The binder covered a patch of a pyridine nucleotide-disulfide oxidoreductase family protein where helices, strands and loops met. This surface mixed hydrophobic side chains with asparagines, glutamines and a few positively charged residues, and the binder was an 88-residue minibinder.

Target sequence: MRNDYRNAIRDLIHRNLQQNNIQNLIVWEIKDDESQDPSLLSLKLYGSRNHIDAVLVACGVNGVWEKLPLNKVAFPRLVDLLRLQKEYLQDN

Starting binder sequence: SPYFAFSDAELIEIYTRSIESQAVEEAGLSRAEAREVAEGLRRIARAPPGAQKRLERQLERRFPQLFRPGSPSARLLRQLFDVIASAN

The binder's N-terminal loop lay across target residues R10, I13, H14, L17 and A58 and hydrogen-bonded to the strand bearing K72 and A74. Its helix 1 ran from target K72 and V27 toward I22 and N20, while helix 4 reached target Q23 and K72.

Every structure and effect described here was computed, and none was measured. Each candidate added a mutation to the working design, meaning the best design so far, and was compared with it.

## Candidate 1: L76F

Binder L76, in helix 4, rested against target Q23 and was changed to phenylalanine. The predicted affinity declined sharply. The variant could not be placed reliably on the target, so its contacts were unknown. A rigid aromatic ring may have fitted poorly in a space that suited leucine.

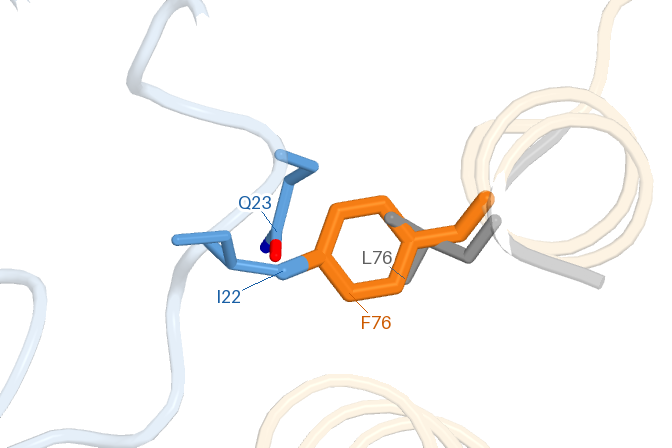
L76F beside target I22 and Q23, with the old side chain in gray, the new one in orange and target residues in blue. The close-ups each come from a single predicted structure, whose polar contacts are dashed; the text goes by what most predictions agree on, which may be fewer bonds.

## Candidate 2: D8W

Tryptophan replaced binder D8, a helix 1 residue that formed a salt bridge with target K72. Judged against the working design, the variant's modelled hold was far looser. No dependable arrangement of the complex emerged. The mutation removed the negative charge facing the lysine and added considerable bulk, and either could have contributed.

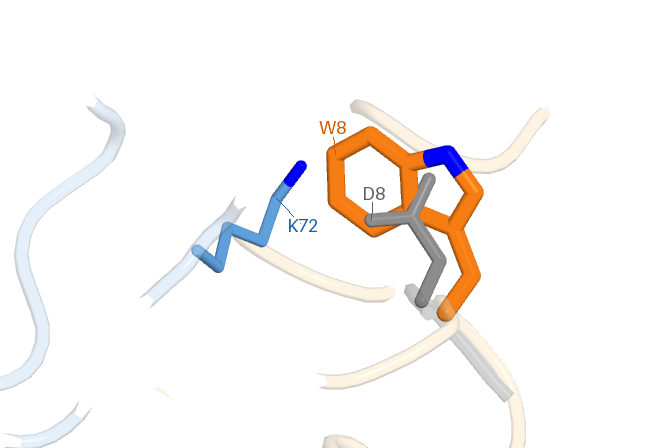
D8W shown with target K72.

## Candidate 3: I14W

Binder I14, in helix 1, packed against target L17 and I22 before its mutation to tryptophan. The resulting complex was predicted to be looser. W14 still touched target L17 but no longer I22. Elsewhere, binder F6 gained contact with target A74, and binder Q22 lost target Q23. The large indole probably shifted the packing on a hydrophobic patch that isoleucine had fitted well.

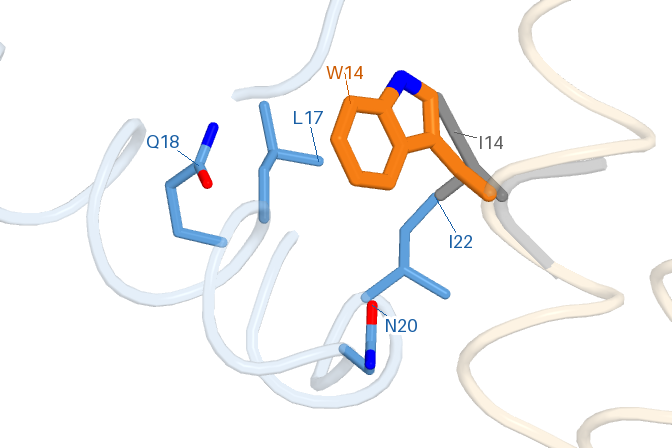
I14W among target L17, Q18, N20 and I22.

## Candidate 4: A5V

In the binder's N-terminal loop, A5 touched target N71 and was changed to valine. In predicted binding, the variant roughly matched the working design and was not kept. V5 reached target P69 and V73 as well as N71. There seemed to be room for a larger side chain, although the extra contacts brought no evident benefit.

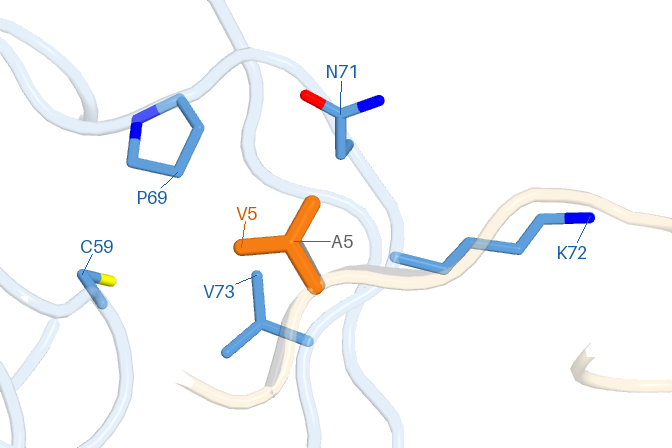
A5V with target C59, P69, N71, K72 and V73.

## Candidate 5: D8Y

Binder D8, the salt-bridge partner of target K72, was next changed to tyrosine. Computed binding dropped steeply, and the binder's position became uncertain. Tyrosine's hydroxyl can form hydrogen bonds but normally carries no charge. Together with D8W, this suggested that the charge pairing mattered, though both replacements were also bulky.

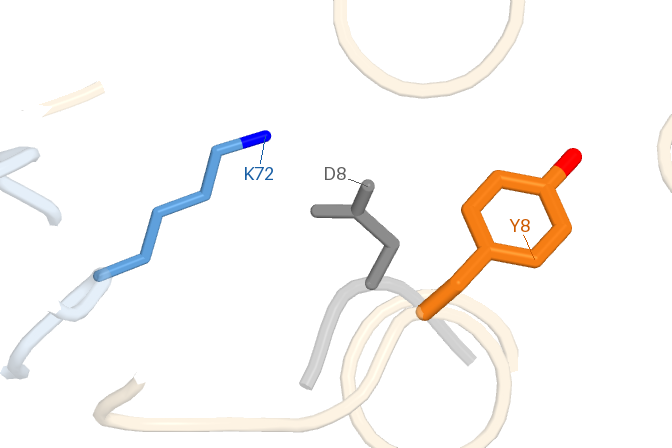
D8Y near target K72, with the variant laid onto the earlier design's pose.

## Candidate 6: P72I

Binder P72, in helix 4, had no consistent contact with the target and was replaced by isoleucine. The association was predicted to be stronger, and P72I entered the working design. Binder I72 packed against target Q23, while binder Q22 lost its contact with that residue. Isoleucine may have covered the glutamine's methylene groups better. Removing proline, which lacks a backbone amide hydrogen, might also have steadied the helix.

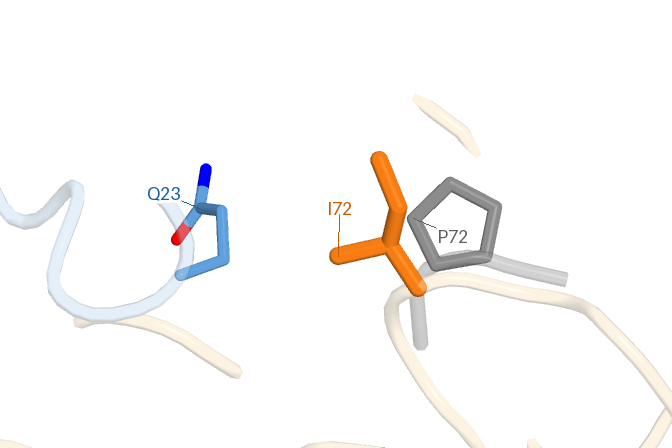
P72I beside target Q23.

## Candidate 7: L76H

Histidine took the place of binder L76, which lay against target Q23. The expected affinity fell far below that of the working design. No trustworthy bound structure was obtained. Histidine is flat and rigid like phenylalanine, though more polar, so the two results suggested that leucine's branched aliphatic shape mattered here.

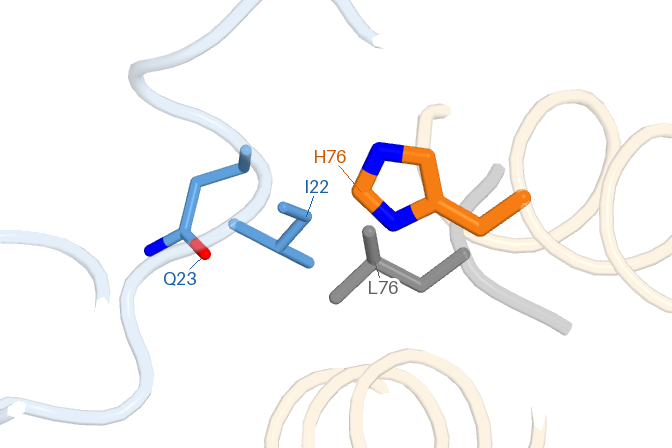
L76H next to target I22 and Q23.

## Candidate 8: Y15W

Binder Y15, in helix 1, leaned on target I22 and was enlarged to tryptophan. The variant's predicted grip was looser than the working design's. W15 kept target I22 and added V27, and binder Y3 gained target P69. These contacts did not explain the decline, a reminder that touching more of a target need not mean fitting it better.

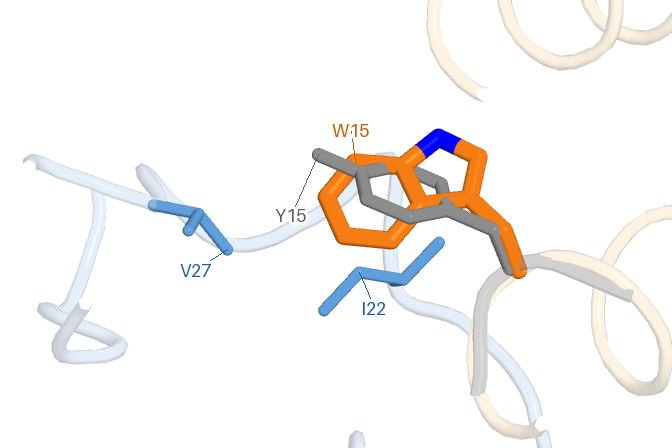
Y15W with target I22 and V27.

## Candidate 9: F6E

Glutamate replaced binder F6, a loop residue that packed against target L17 and shared a backbone hydrogen bond with target K72. The modelled complex was much looser, and its geometry could not be established. Glutamate could in principle have kept the backbone bond, so the likelier problem was putting a charged group where a hydrophobic ring had covered leucine.

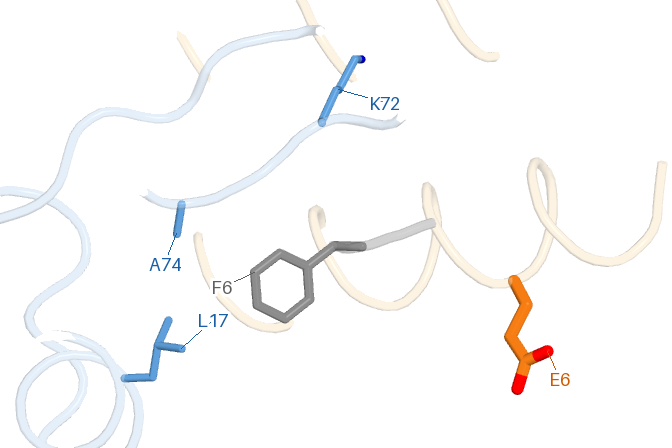
F6E near target L17, K72 and A74, with the variant overlaid on the earlier design's pose.

## Candidate 10: Y3I

Binder Y3, in the N-terminal loop, lay over target C59 and G60 and was changed to isoleucine. The variant underperformed the working design in predicted binding. I3 made no lasting contact with the target. Isoleucine branches close to the backbone, and it may have restricted the loop while offering nothing in place of the ring's packing.

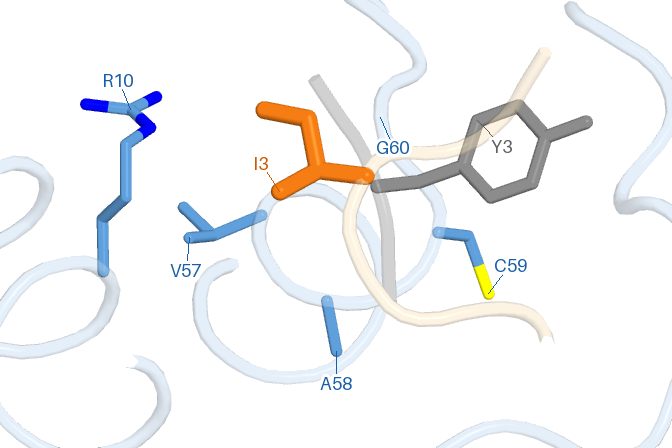
Y3I with target R10, V57, A58, C59 and G60.

## Candidate 11: L11Q

In helix 1, binder L11 sat against target V27 and K72 and was mutated to glutamine. Predicted binding dropped greatly, leaving no credible placement of the binder. Valine and the hydrocarbon stem of lysine both offer nonpolar surface. Burying an amide against them probably cost hydrogen bonds to water without supplying replacements.

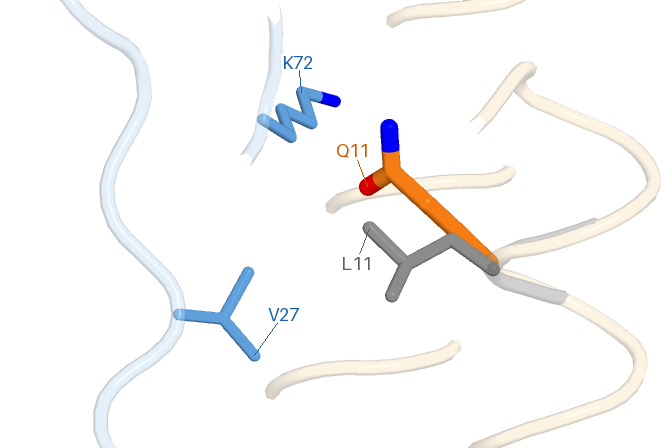
L11Q by target V27 and K72, with the variant superimposed on the earlier design's pose.

## Candidate 12: F4H

Binder F4 nestled among target R10, I13, H14, L17 and A58, and its backbone hydrogen-bonded to those of target A58 and A74. With histidine at this loop position, the computed association was far weaker. How the variant would sit remained unresolved. The smaller, more polar ring probably filled this largely hydrophobic site poorly, which could also have unsettled the backbone pairing.

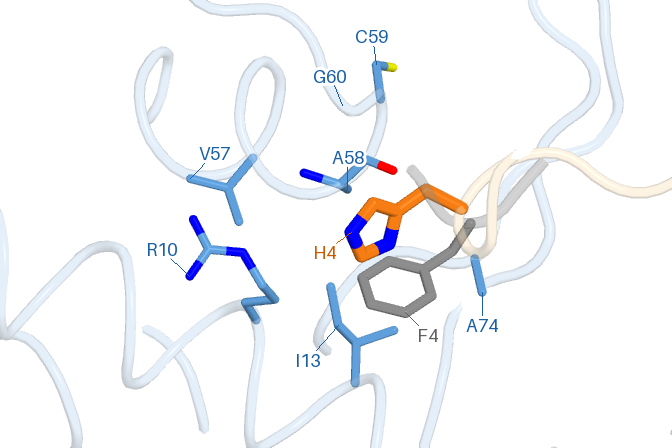
F4H among target R10, I13, V57, A58, C59, G60 and A74.

## Candidate 13: S21K

Binder S21, in helix 1, only grazed target N20 and was changed to lysine. The predicted affinity improved, and S21K joined P72I in the working design. Binder K21 packed against target N20 and hydrogen-bonded to target N21 and the backbone of Q19. Lysine's length apparently carried a hydrogen-bond donor to acceptors beyond serine's reach.

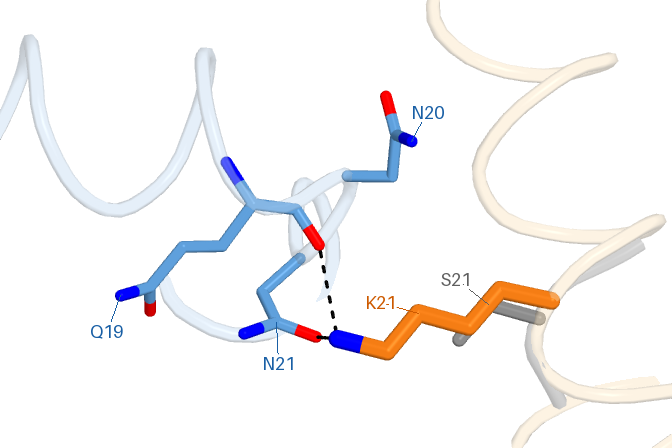
S21K alongside target Q19, N20 and N21.

## Candidate 14: L80S

Serine replaced binder L80, a helix 4 residue with no persistent target contact. The modelled hold was neither appreciably firmer nor looser, and the working design kept leucine. S80 did not engage the target either, which probably explained why so marked a change in size and polarity had little effect.

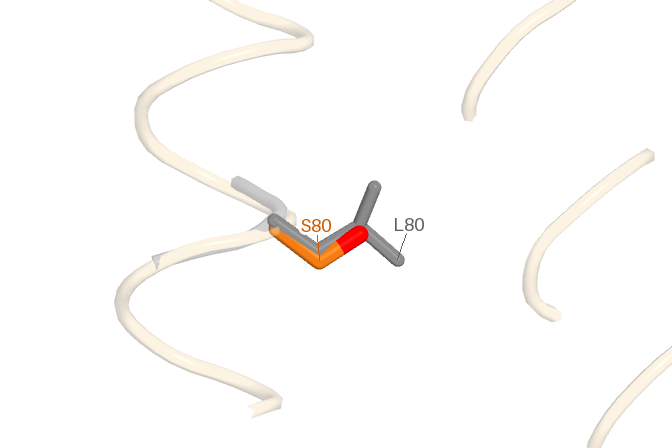
L80S, with no target residue close enough to be drawn.

## Candidate 15: Y3G

Binder Y3, whose ring covered target C59 and G60, was reduced to glycine. The complex was predicted to be tighter, and Y3G was carried forward with P72I and S21K. G3 only brushed target V57 through G60, but binder S1 now packed against target R10. Glycine's flexibility may have let the loop settle more favorably. That reading also fitted Y3I, which removed the ring without granting such freedom.

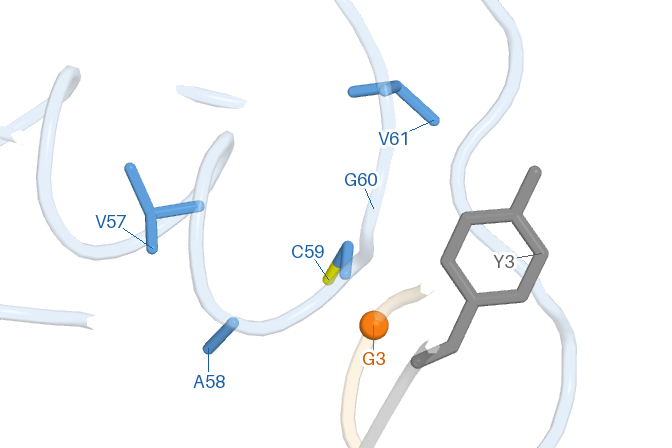
Y3G beside target V57, A58, C59, G60 and V61.

## Candidate 16: L76F

Binder L76 by now touched both target I22 and Q23, and phenylalanine was tried in this new background. The variant fell far short of the working design in computed binding. F76 retained both contacts, and binder F6 gained target A74. However, binder R17 lost its packing against target N20, and binder S18 lost both its packing against target I22 and its hydrogen bond to that residue's backbone. The ring seemed to be accommodated at the expense of helix 1.

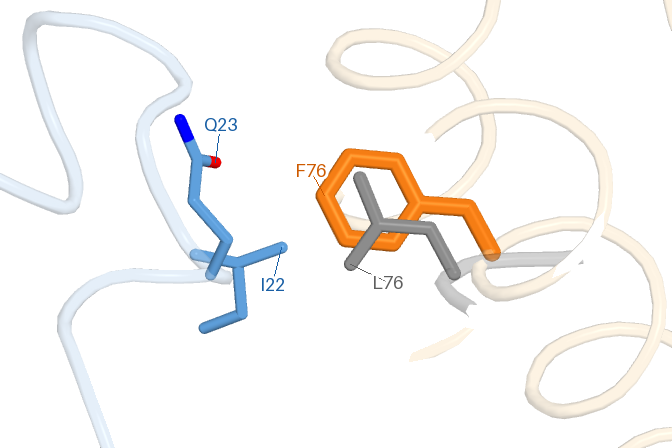
L76F shown with target I22 and Q23.

## Candidate 17: L11I

Binder L11, in contact with target V27 and K72, was exchanged for its isomer isoleucine. Predicted binding stayed about level, so leucine remained. I11 kept target V27 but lost K72, and binder S86 lost its hydrogen bond to that lysine. Meanwhile, binder Y15 gained target V27 and binder V83 gained target K72, perhaps in compensation. Set beside L11Q, this suggested that hydrophobicity mattered more here than exact shape.

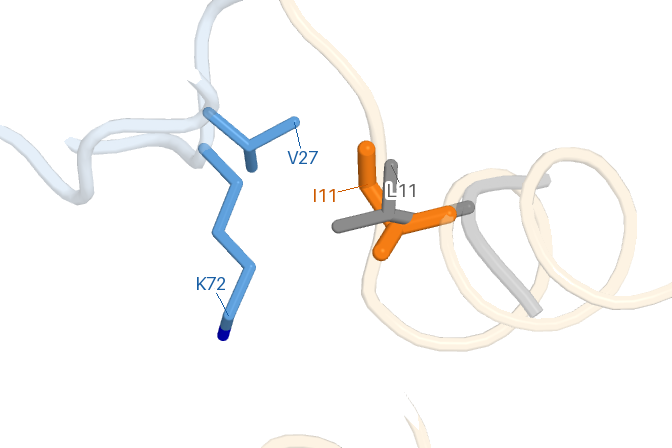
L11I next to target V27 and K72.

## Candidate 18: S18A

Alanine replaced binder S18, a helix 1 residue that hydrogen-bonded to the backbone of target N20 and I22 and packed against I22. The association was expected to be about as strong as before, and the mutation was not adopted. A18 only skimmed target N20, I22 and Q23, and binder L76 lost target I22. The serine's hydrogen bonds may have done little more than repay the cost of taking its hydroxyl out of water.

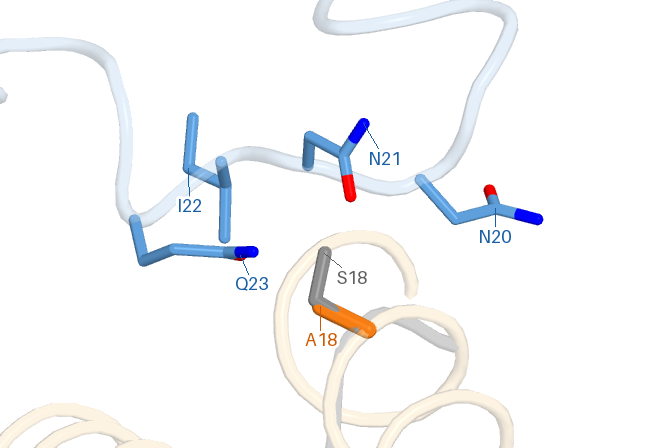
S18A with target N20, N21, I22 and Q23.

## Candidate 19: R17M

Binder R17, in helix 1, lay against target N20 and hydrogen-bonded to it before being changed to methionine. The predicted affinity held roughly steady, and arginine stayed. M17 made only glancing contact with target N20. The arginine's interaction probably contributed little, perhaps because water could satisfy the asparagine equally well.

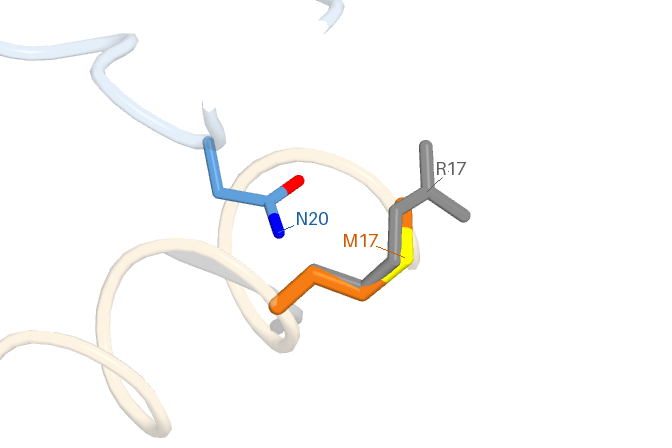
R17M beside target N20.

## The final design and what the predictions favored

The best design overall combined Y3G/S21K/P72I, and its predicted binding was far better than that of the starting design. Its interface was modelled with confidence.

Final binder sequence: SPGFAFSDAELIEIYTRSIEKQAVEEAGLSRAEAREVAEGLRRIARAPPGAQKRLERQLERRFPQLFRPGSISARLLRQLFDVIASAN

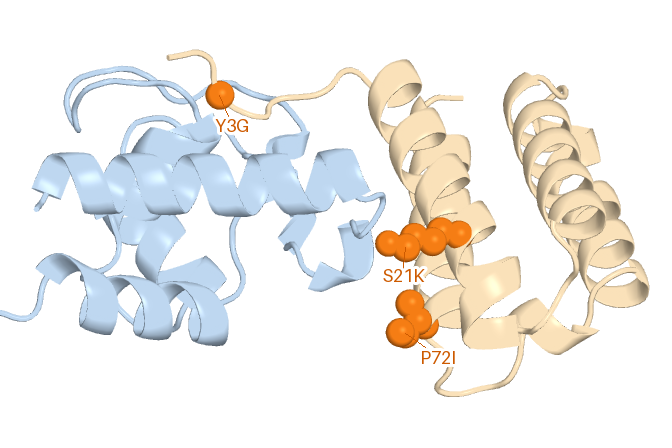
The whole final complex, with the target in pale blue, the binder in pale orange and side chains that differ from the start as orange spheres.

The predictions favored an interface carried by binder positions 4, 6, 8, 11 and 76. They preferred phenylalanines at 4 and 6 over the hydrophobic surface around target L17, aspartate at 8 opposite target K72, leucine or isoleucine at 11 against target V27, and leucine at 76 beside target I22 and Q23.

Around that center, they favored glycine at binder position 3, lysine at 21 to reach target Q19 through N21, and isoleucine at 72 to cover target Q23. Binder positions 5, 17, 18 and 80 each tolerated the one replacement tried.

The binder changes to avoid, on these predictions, were polar or charged side chains at 4, 6 and 11, aromatic rings at 8 and 76, tryptophan in place of I14 or Y15, and isoleucine at 3.